# An antibody Fv against a TusA family sulfurtransferase

The target is a TusA family sulfurtransferase from Thiomicrorhabdus indica. Its binding site is a stretch of loop bearing a cysteine and a proline, together with the neighboring helices. All structures and binding outcomes here are computed predictions, not assay results.

Target sequence: MELEQLENQCQEHLNALGLKCPMPVIKLQQTARKLEKNAIISIDFDDPAGAKDIANWAKVNKHQIESLIDLEKGQRIYMSVLANKVTK

Starting Fv: VH: EVQLVESGGGLIQPGGSLRLSCSASEFTVGDDYMTWVRQAPGKGLEWVSIIFLSGTAYYADSVKGRFSISRDDSRNTLYLQMNSLRAEDTAVYYCAREIFTLTDYGLTSRFDIWGQGTMVTVSS VL: QSALTQPPSASGSPGQSVTISCTGTRSDGGRYNIGSWYQQHPGKAPKLIISEVNKRASGVPARFSGSKSGNRASLTVSGLQTEDEADYYCSSYDVDTQSEVFGTGTKVTVL

Predicted structure:
């Protein structure tokens, strides 16, 4: 999915800049539980371990990472709720 | 029933090494944040280490550089590798599942499942 | 190593109430978010009693309650029974250091 489409379809945007792990994952987890399958959610974070922590959490919970973008400060992930049907 | 069972404790001399195991049943270790907590005889609880879903680990200052937490998803088992053991490491070692919740009060955590512990004695 | 401060002991007769305080200040002067309490009987593993400041864990009797006021968390055991004689610990996760901090522990004695 193209970035412009992700931005337009994003239902929830979370700000976790300045927050350390596990906070970005916990914010995602609580928000994703309220959303339907295929909903687009994004999060900004700057903990160096954040991307890996989010990616592993998404894998375990069957969410699909759609995009990872470098920001001036930190990174942004777009993901689709429960959209990762098979990893193999 | 969800259970955690520790093993691998024993008597060891100072400077020695031990590896503790924590086997989980009815849940997957890799799906949760997992933690080691210890308790010296007659003393209170002391946090030792946590492993995140990413595999990133954090340690108490008292064990940093000497202890290593890890997991083996194929065996559904959490490990604590303890090197350069000291007398002050003598304790019962518990593994626990840690759950985080963001509340109106802020981020909270809890250990909802504990093993029964394995005793490590470091004595010459 | 940092610890949350609890009274070393508390006691009451059966049917009375006991309240245990838990406080701590971080090295930066901030407050811990003290959200969990554990009960430990001799020779046993700790058991979760309270989470999220004031929510009882599954199977915990209604006589256990948690609260928070400022930087003080409290566990109250009302209608004290003999099986409530145990050690009690509070805890807080410190996200700045990615570490857990336990309280010093309180031995509750039922007279």

HC and LC mark the binder's heavy and light chains, each numbered sequentially. Each mutant is compared with the parent, the best design up to that point.

At the start, HC Y33, F52 and F100 and LC Y93 surround target P22. HC L102 and L107 cover target M23, while CDR-H2 lies against target K52, D53 and W57.

## CDR-H2 and CDR-H3

The first edit is HC S54T, at a CDR-H2 serine that rests against target K52 and D53. It probably impairs binding severely. The mutant has no reliable bound pose, which suggests too little room for threonine's extra methyl group.

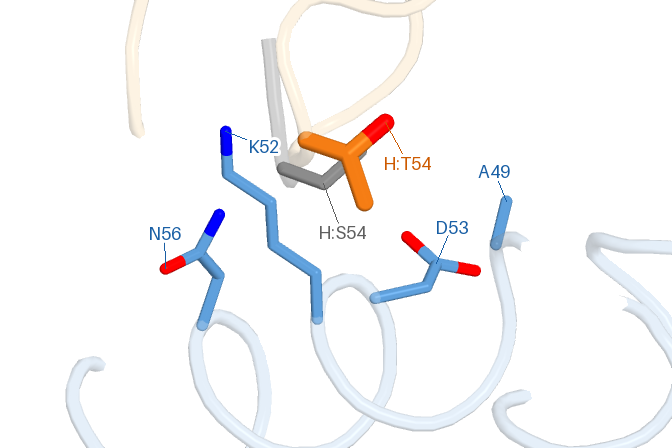
HC S54T beside target A49, K52, D53 and N56, with the old side chain gray, the new one orange and the target blue. The close-ups each come from a single predicted structure, whose polar contacts are dashed; the text follows the consensus of the predictions, so the two can differ.

The next mutant pairs HC S54D, at that same serine, with HC F100W, whose original phenylalanine touches target P22 and I26. Against the target, the pair is predicted to make a far worse binder. No dependable pose emerges. Aspartate may repel target D53 and tryptophan may be too bulky, but their effects cannot be separated.

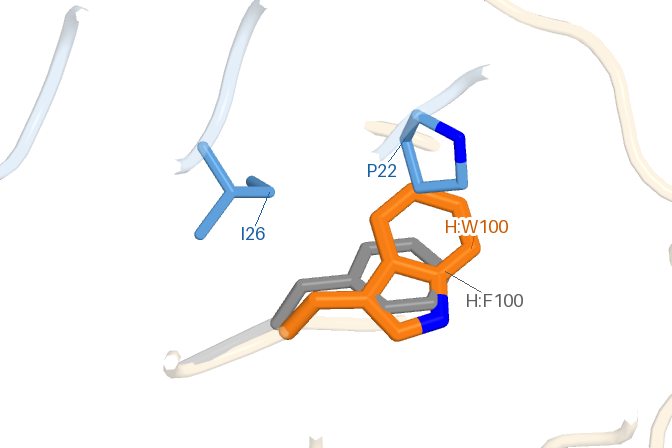
HC F100W near target P22 and I26, with the mutant laid onto the parent's pose.

HC F100L replaces the ring on target P22 and I26 with a branched aliphatic side chain. The binder bearing it is expected to engage the target far less tightly than the parent does. Its placement is uncertain. Hydrophobicity alone seems insufficient here, perhaps because a flat aromatic face fits proline better.

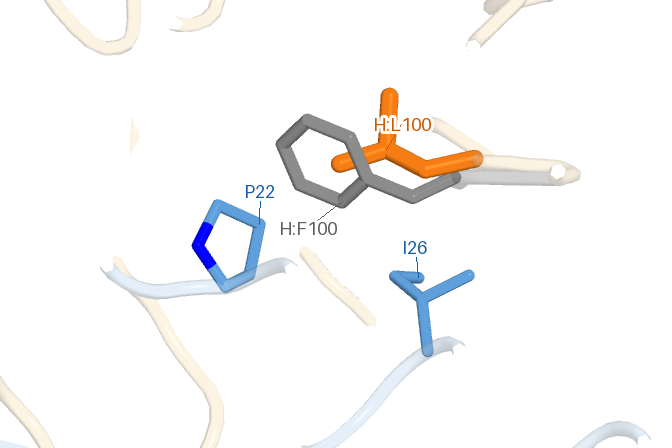
HC F100L near target P22 and I26.

HC L53F puts a ring in place of the CDR-H2 leucine that leans on target W57. In terms of binding, it presumably makes the binder superior to the parent, and it is carried forward. The phenylalanine contacts target N56 as well as W57, and its backbone hydrogen-bonds to target D53 and N56. The larger side chain likely seats the loop more snugly against the helix.

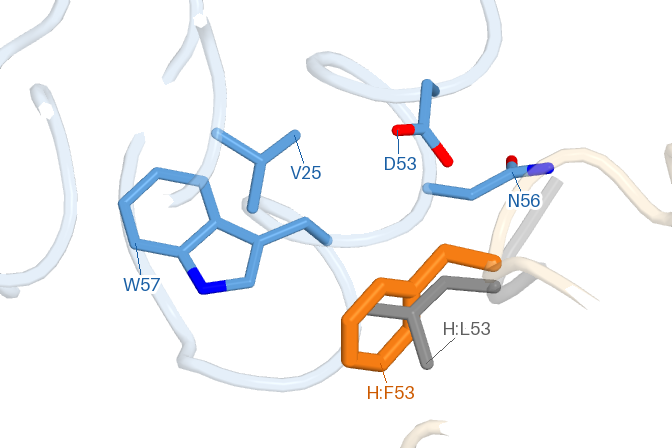
HC L53F among target V25, D53, N56 and W57.

HC G106D adds a charged side chain at a CDR-H3 glycine with no lasting target contact. With this edit, the binder is predicted to bind less strongly. The aspartate makes no steady contact either, so contacts do not explain the loss. Glycine may permit a loop shape that positions neighboring HC L107.

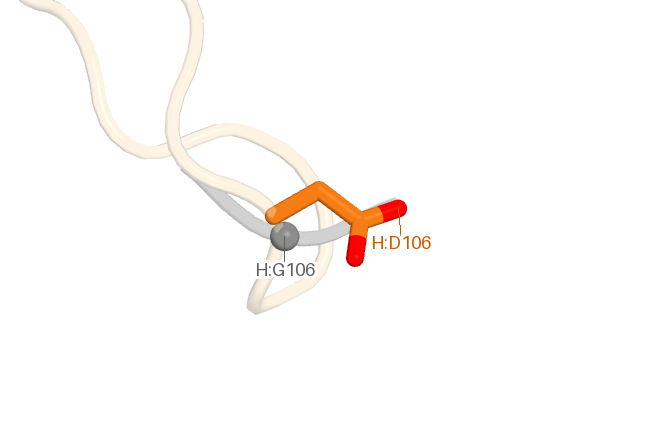
HC G106D, with no target residue close enough to draw.

## The light chain and the contacts around target P22

LC N33D in CDR-L1 and LC D94G in CDR-L3 come together, and neither original residue has a steady hold on the target. This mutant looks like a better binder than the parent in the model, so both edits are kept. Neither new residue gains a stable contact. The effect may come through loop shape or the relocated negative charge, and neither edit can be credited alone.

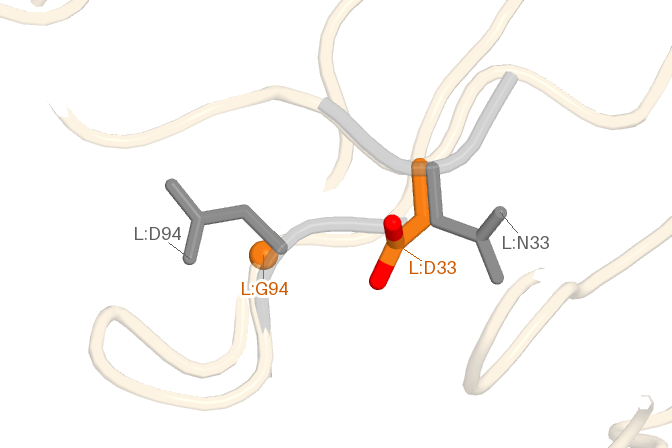
LC N33D and LC D94G, with no target residue close enough to draw.

HC F52R swaps a ring lying against target C21, P22 and D53 for a long, positive side chain. It probably weakens binding greatly. The model finds no convincing pose. Although arginine could in principle pair with target D53, the aromatic cover over C21 and P22 appears to matter more.

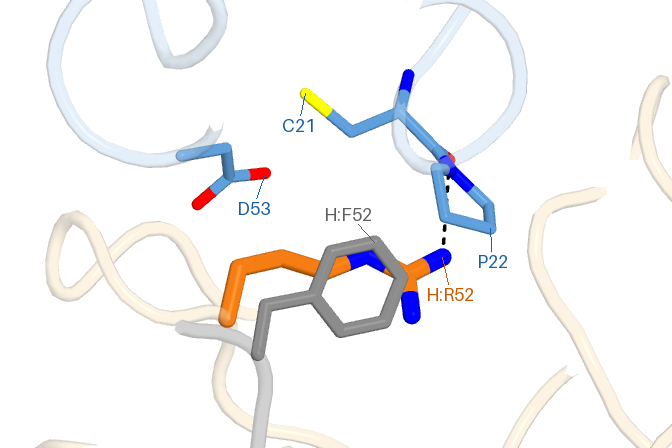
HC F52R near target C21, P22 and D53.

HC F52Y adds a hydroxyl to that ring. It comes with LC Q98E, at a glutamine that touches target K20 and hydrogen-bonds to the backbone of target C21. Together they make for a much worse predicted binder, with no settled pose. The hydroxyl may not fit, or glutamate may fail because it cannot donate a hydrogen bond as the amide can. Either edit could be responsible.

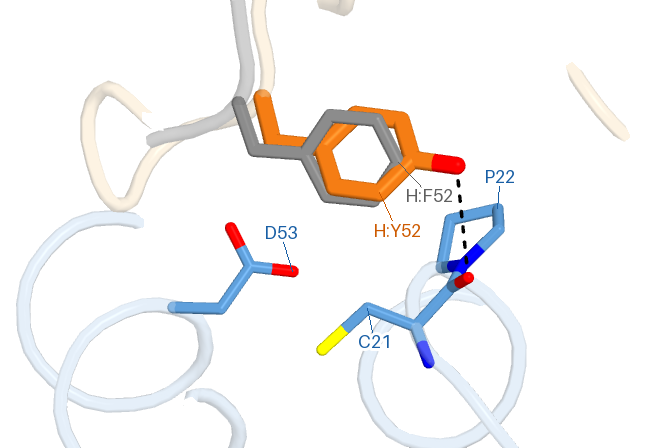
HC F52Y near target C21, P22 and D53.

LC T97G removes a CDR-L3 side chain that has no persistent target contact. This mutant is expected to engage the target far less tightly than the parent does. Its pose is unreliable, and no direct contact accounts for that. Glycine may loosen the turn between LC D96 and Q98, which hydrogen-bond to target K20 and C21.

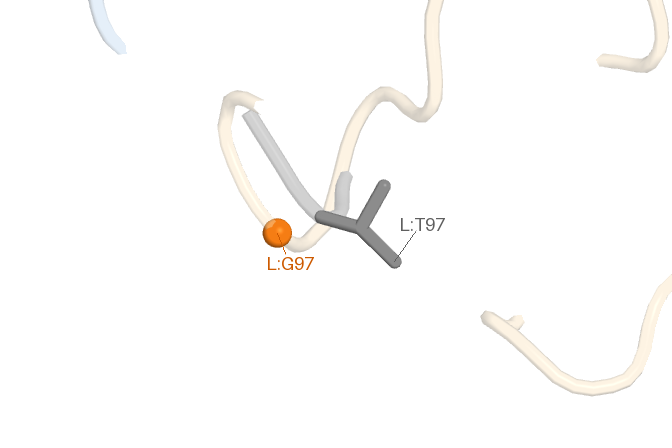
LC T97G, with no target residue close enough to draw.

LC Y93R replaces the CDR-L3 tyrosine that sits on target P22. For binding, it presumably leaves the binder far inferior to the parent. Arginine finds no steady contact, and two backbone hydrogen bonds disappear: HC S54 to target K52, and LC D96 to target K20. The tyrosine ring likely helps steady the whole Fv on the proline.

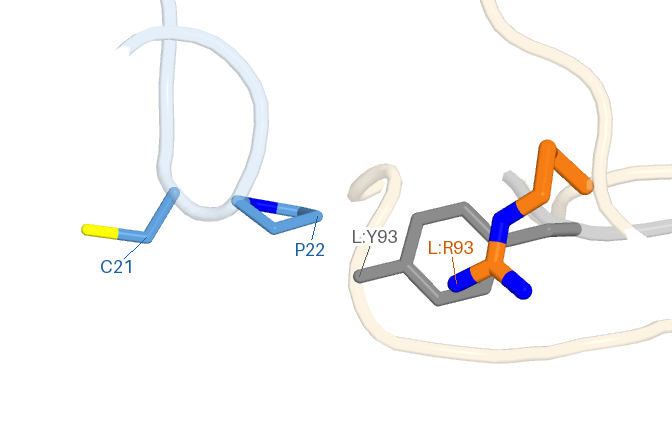
LC Y93R near target C21 and P22.

## The heavy-chain loops along the target helices

HC G106D returns, now in the parent carrying both LC edits, where the glycine still has no steady target contact. So edited, the binder is predicted to bind far less strongly. Aspartate again contributes no stable contact. A loss in both backgrounds fits a role for this glycine in shaping CDR-H3.

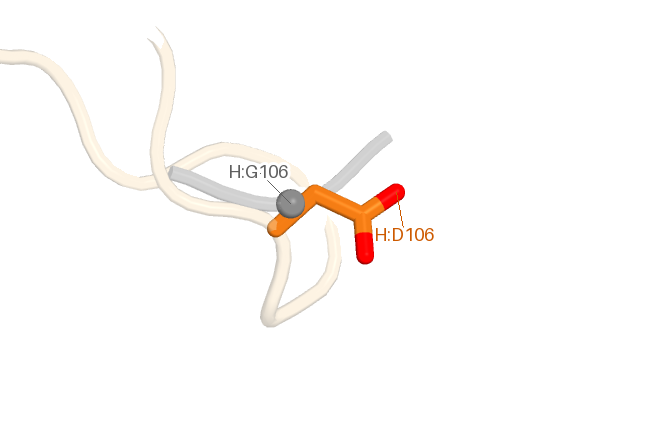
HC G106D, with no target residue near enough to show.

HC F53K puts lysine in place of the ring on target N56 and W57, at the residue whose backbone bonds to target D53 and N56. The mutant looks like a far worse binder than the parent in the model. It cannot be placed with confidence. Taken with leucine and phenylalanine, this suggests that the position wants a broad nonpolar surface.

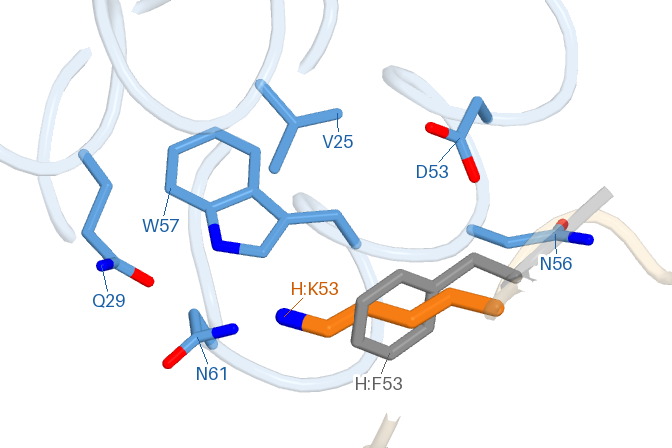
HC F53K near target V25, Q29, D53, N56, W57 and N61, with the mutant laid onto the parent's pose.

HC S54R is combined with LC Y93F. In this parent the serine both touches and makes backbone hydrogen bonds to target K52 and D53, while the tyrosine contacts target P22. The pair probably impairs binding heavily, and no trustworthy pose results. Crowding by arginine would agree with the threonine result, but loss of the tyrosine hydroxyl could also contribute.

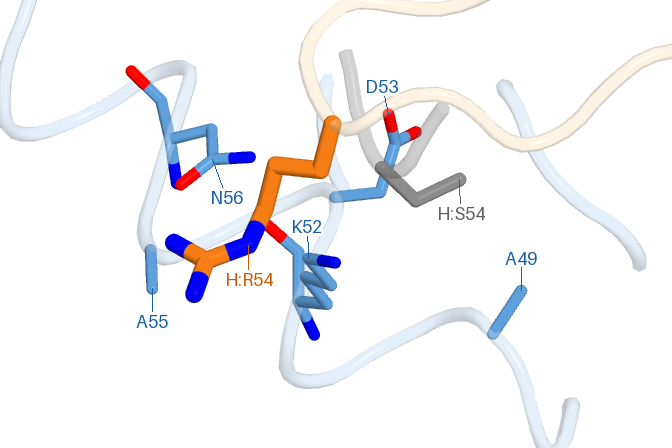
HC S54R near target A49, K52, D53, A55 and N56, with the mutant laid onto the parent's pose.

HC M34D changes a CDR-H1 methionine that makes no steady contact with the target. It makes for a better predicted binder and is carried forward. The aspartate has no stable contact of its own, but nearby residues change partners. HC D31 leaves target V60, settles against target Q29 and forms a salt bridge with target R33, while the backbone of HC G30 hydrogen-bonds to target N61.

This position usually points into the antibody core, so the edit plausibly works by repositioning CDR-H1. A buried charge could also cost folding stability.

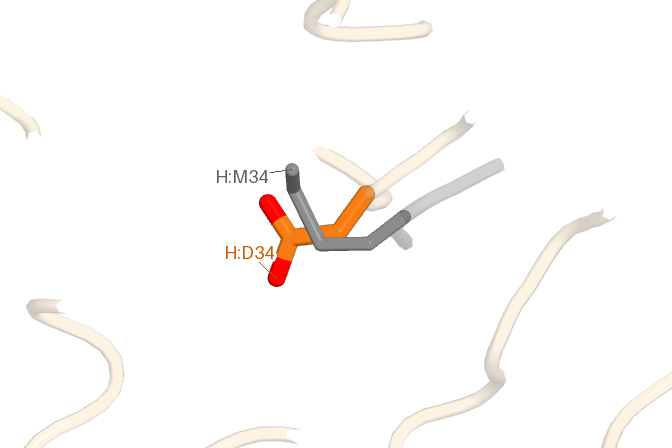
HC M34D, with no target residue close enough to draw.

HC D31I replaces the aspartate that, in this parent, pairs with target R33 and hydrogen-bonds to target Q29, W57 and N61. The binder bearing it is expected to engage the target less tightly than the parent does. Isoleucine contacts only target V60, and the bond from HC G30 to target N61 is lost. A hydrophobic contact apparently cannot replace the polar network.

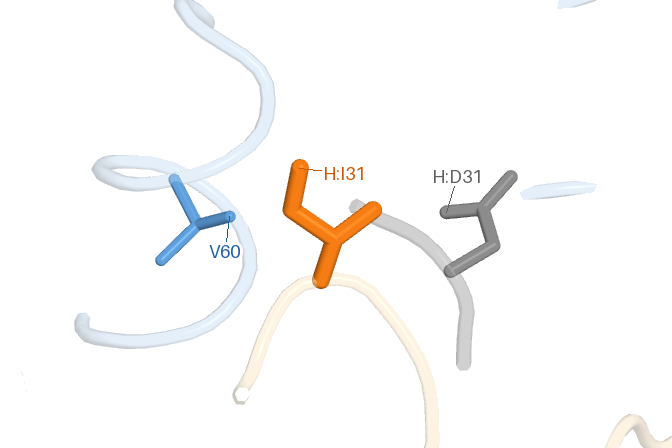
HC D31I near target V60, with the parent laid onto the mutant's pose.

## What the target wants

The best design overall carries HC M34D, HC L53F, LC N33D and LC D94G. It is predicted to bind far better than the starting Fv, with a confidently modelled interface.

Final Fv: VH: EVQLVESGGGLIQPGGSLRLSCSASEFTVGDDYDTWVRQAPGKGLEWVSIIFFSGTAYYADSVKGRFSISRDDSRNTLYLQMNSLRAEDTAVYYCAREIFTLTDYGLTSRFDIWGQGTMVTVSS VL: QSALTQPPSASGSPGQSVTISCTGTRSDGGRYDIGSWYQQHPGKAPKLIISEVNKRASGVPARFSGSKSGNRASLTVSGLQTEDEADYYCSSYGVDTQSEVFGTGTKVTVL

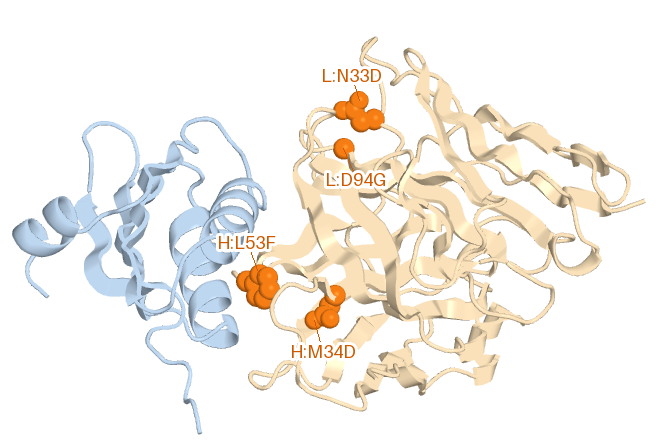
The final complex, with the target pale blue, the binder pale orange and side chains that differ from the start as orange spheres.

The predictions favor aromatic rings around target P22, supplied by HC Y33, F52 and F100 and LC Y93. HC L102 and L107 cover target M23, while LC D96 and Q98 hydrogen-bond to target K20 and C21, although their individual importance is not established. Along the helices, the predictions favor phenylalanine at HC 53 against target N56 and W57, a small serine at HC 54, and aspartate at HC 31 facing target Q29, R33 and N61.

Away from direct contact, the models prefer aspartate at HC 34, glycine at HC 106, threonine at LC 97, and the LC D33 and G94 pair. They argue against trading the interface rings for positive side chains, using leucine at HC 100, enlarging HC S54, or making HC D31 hydrophobic.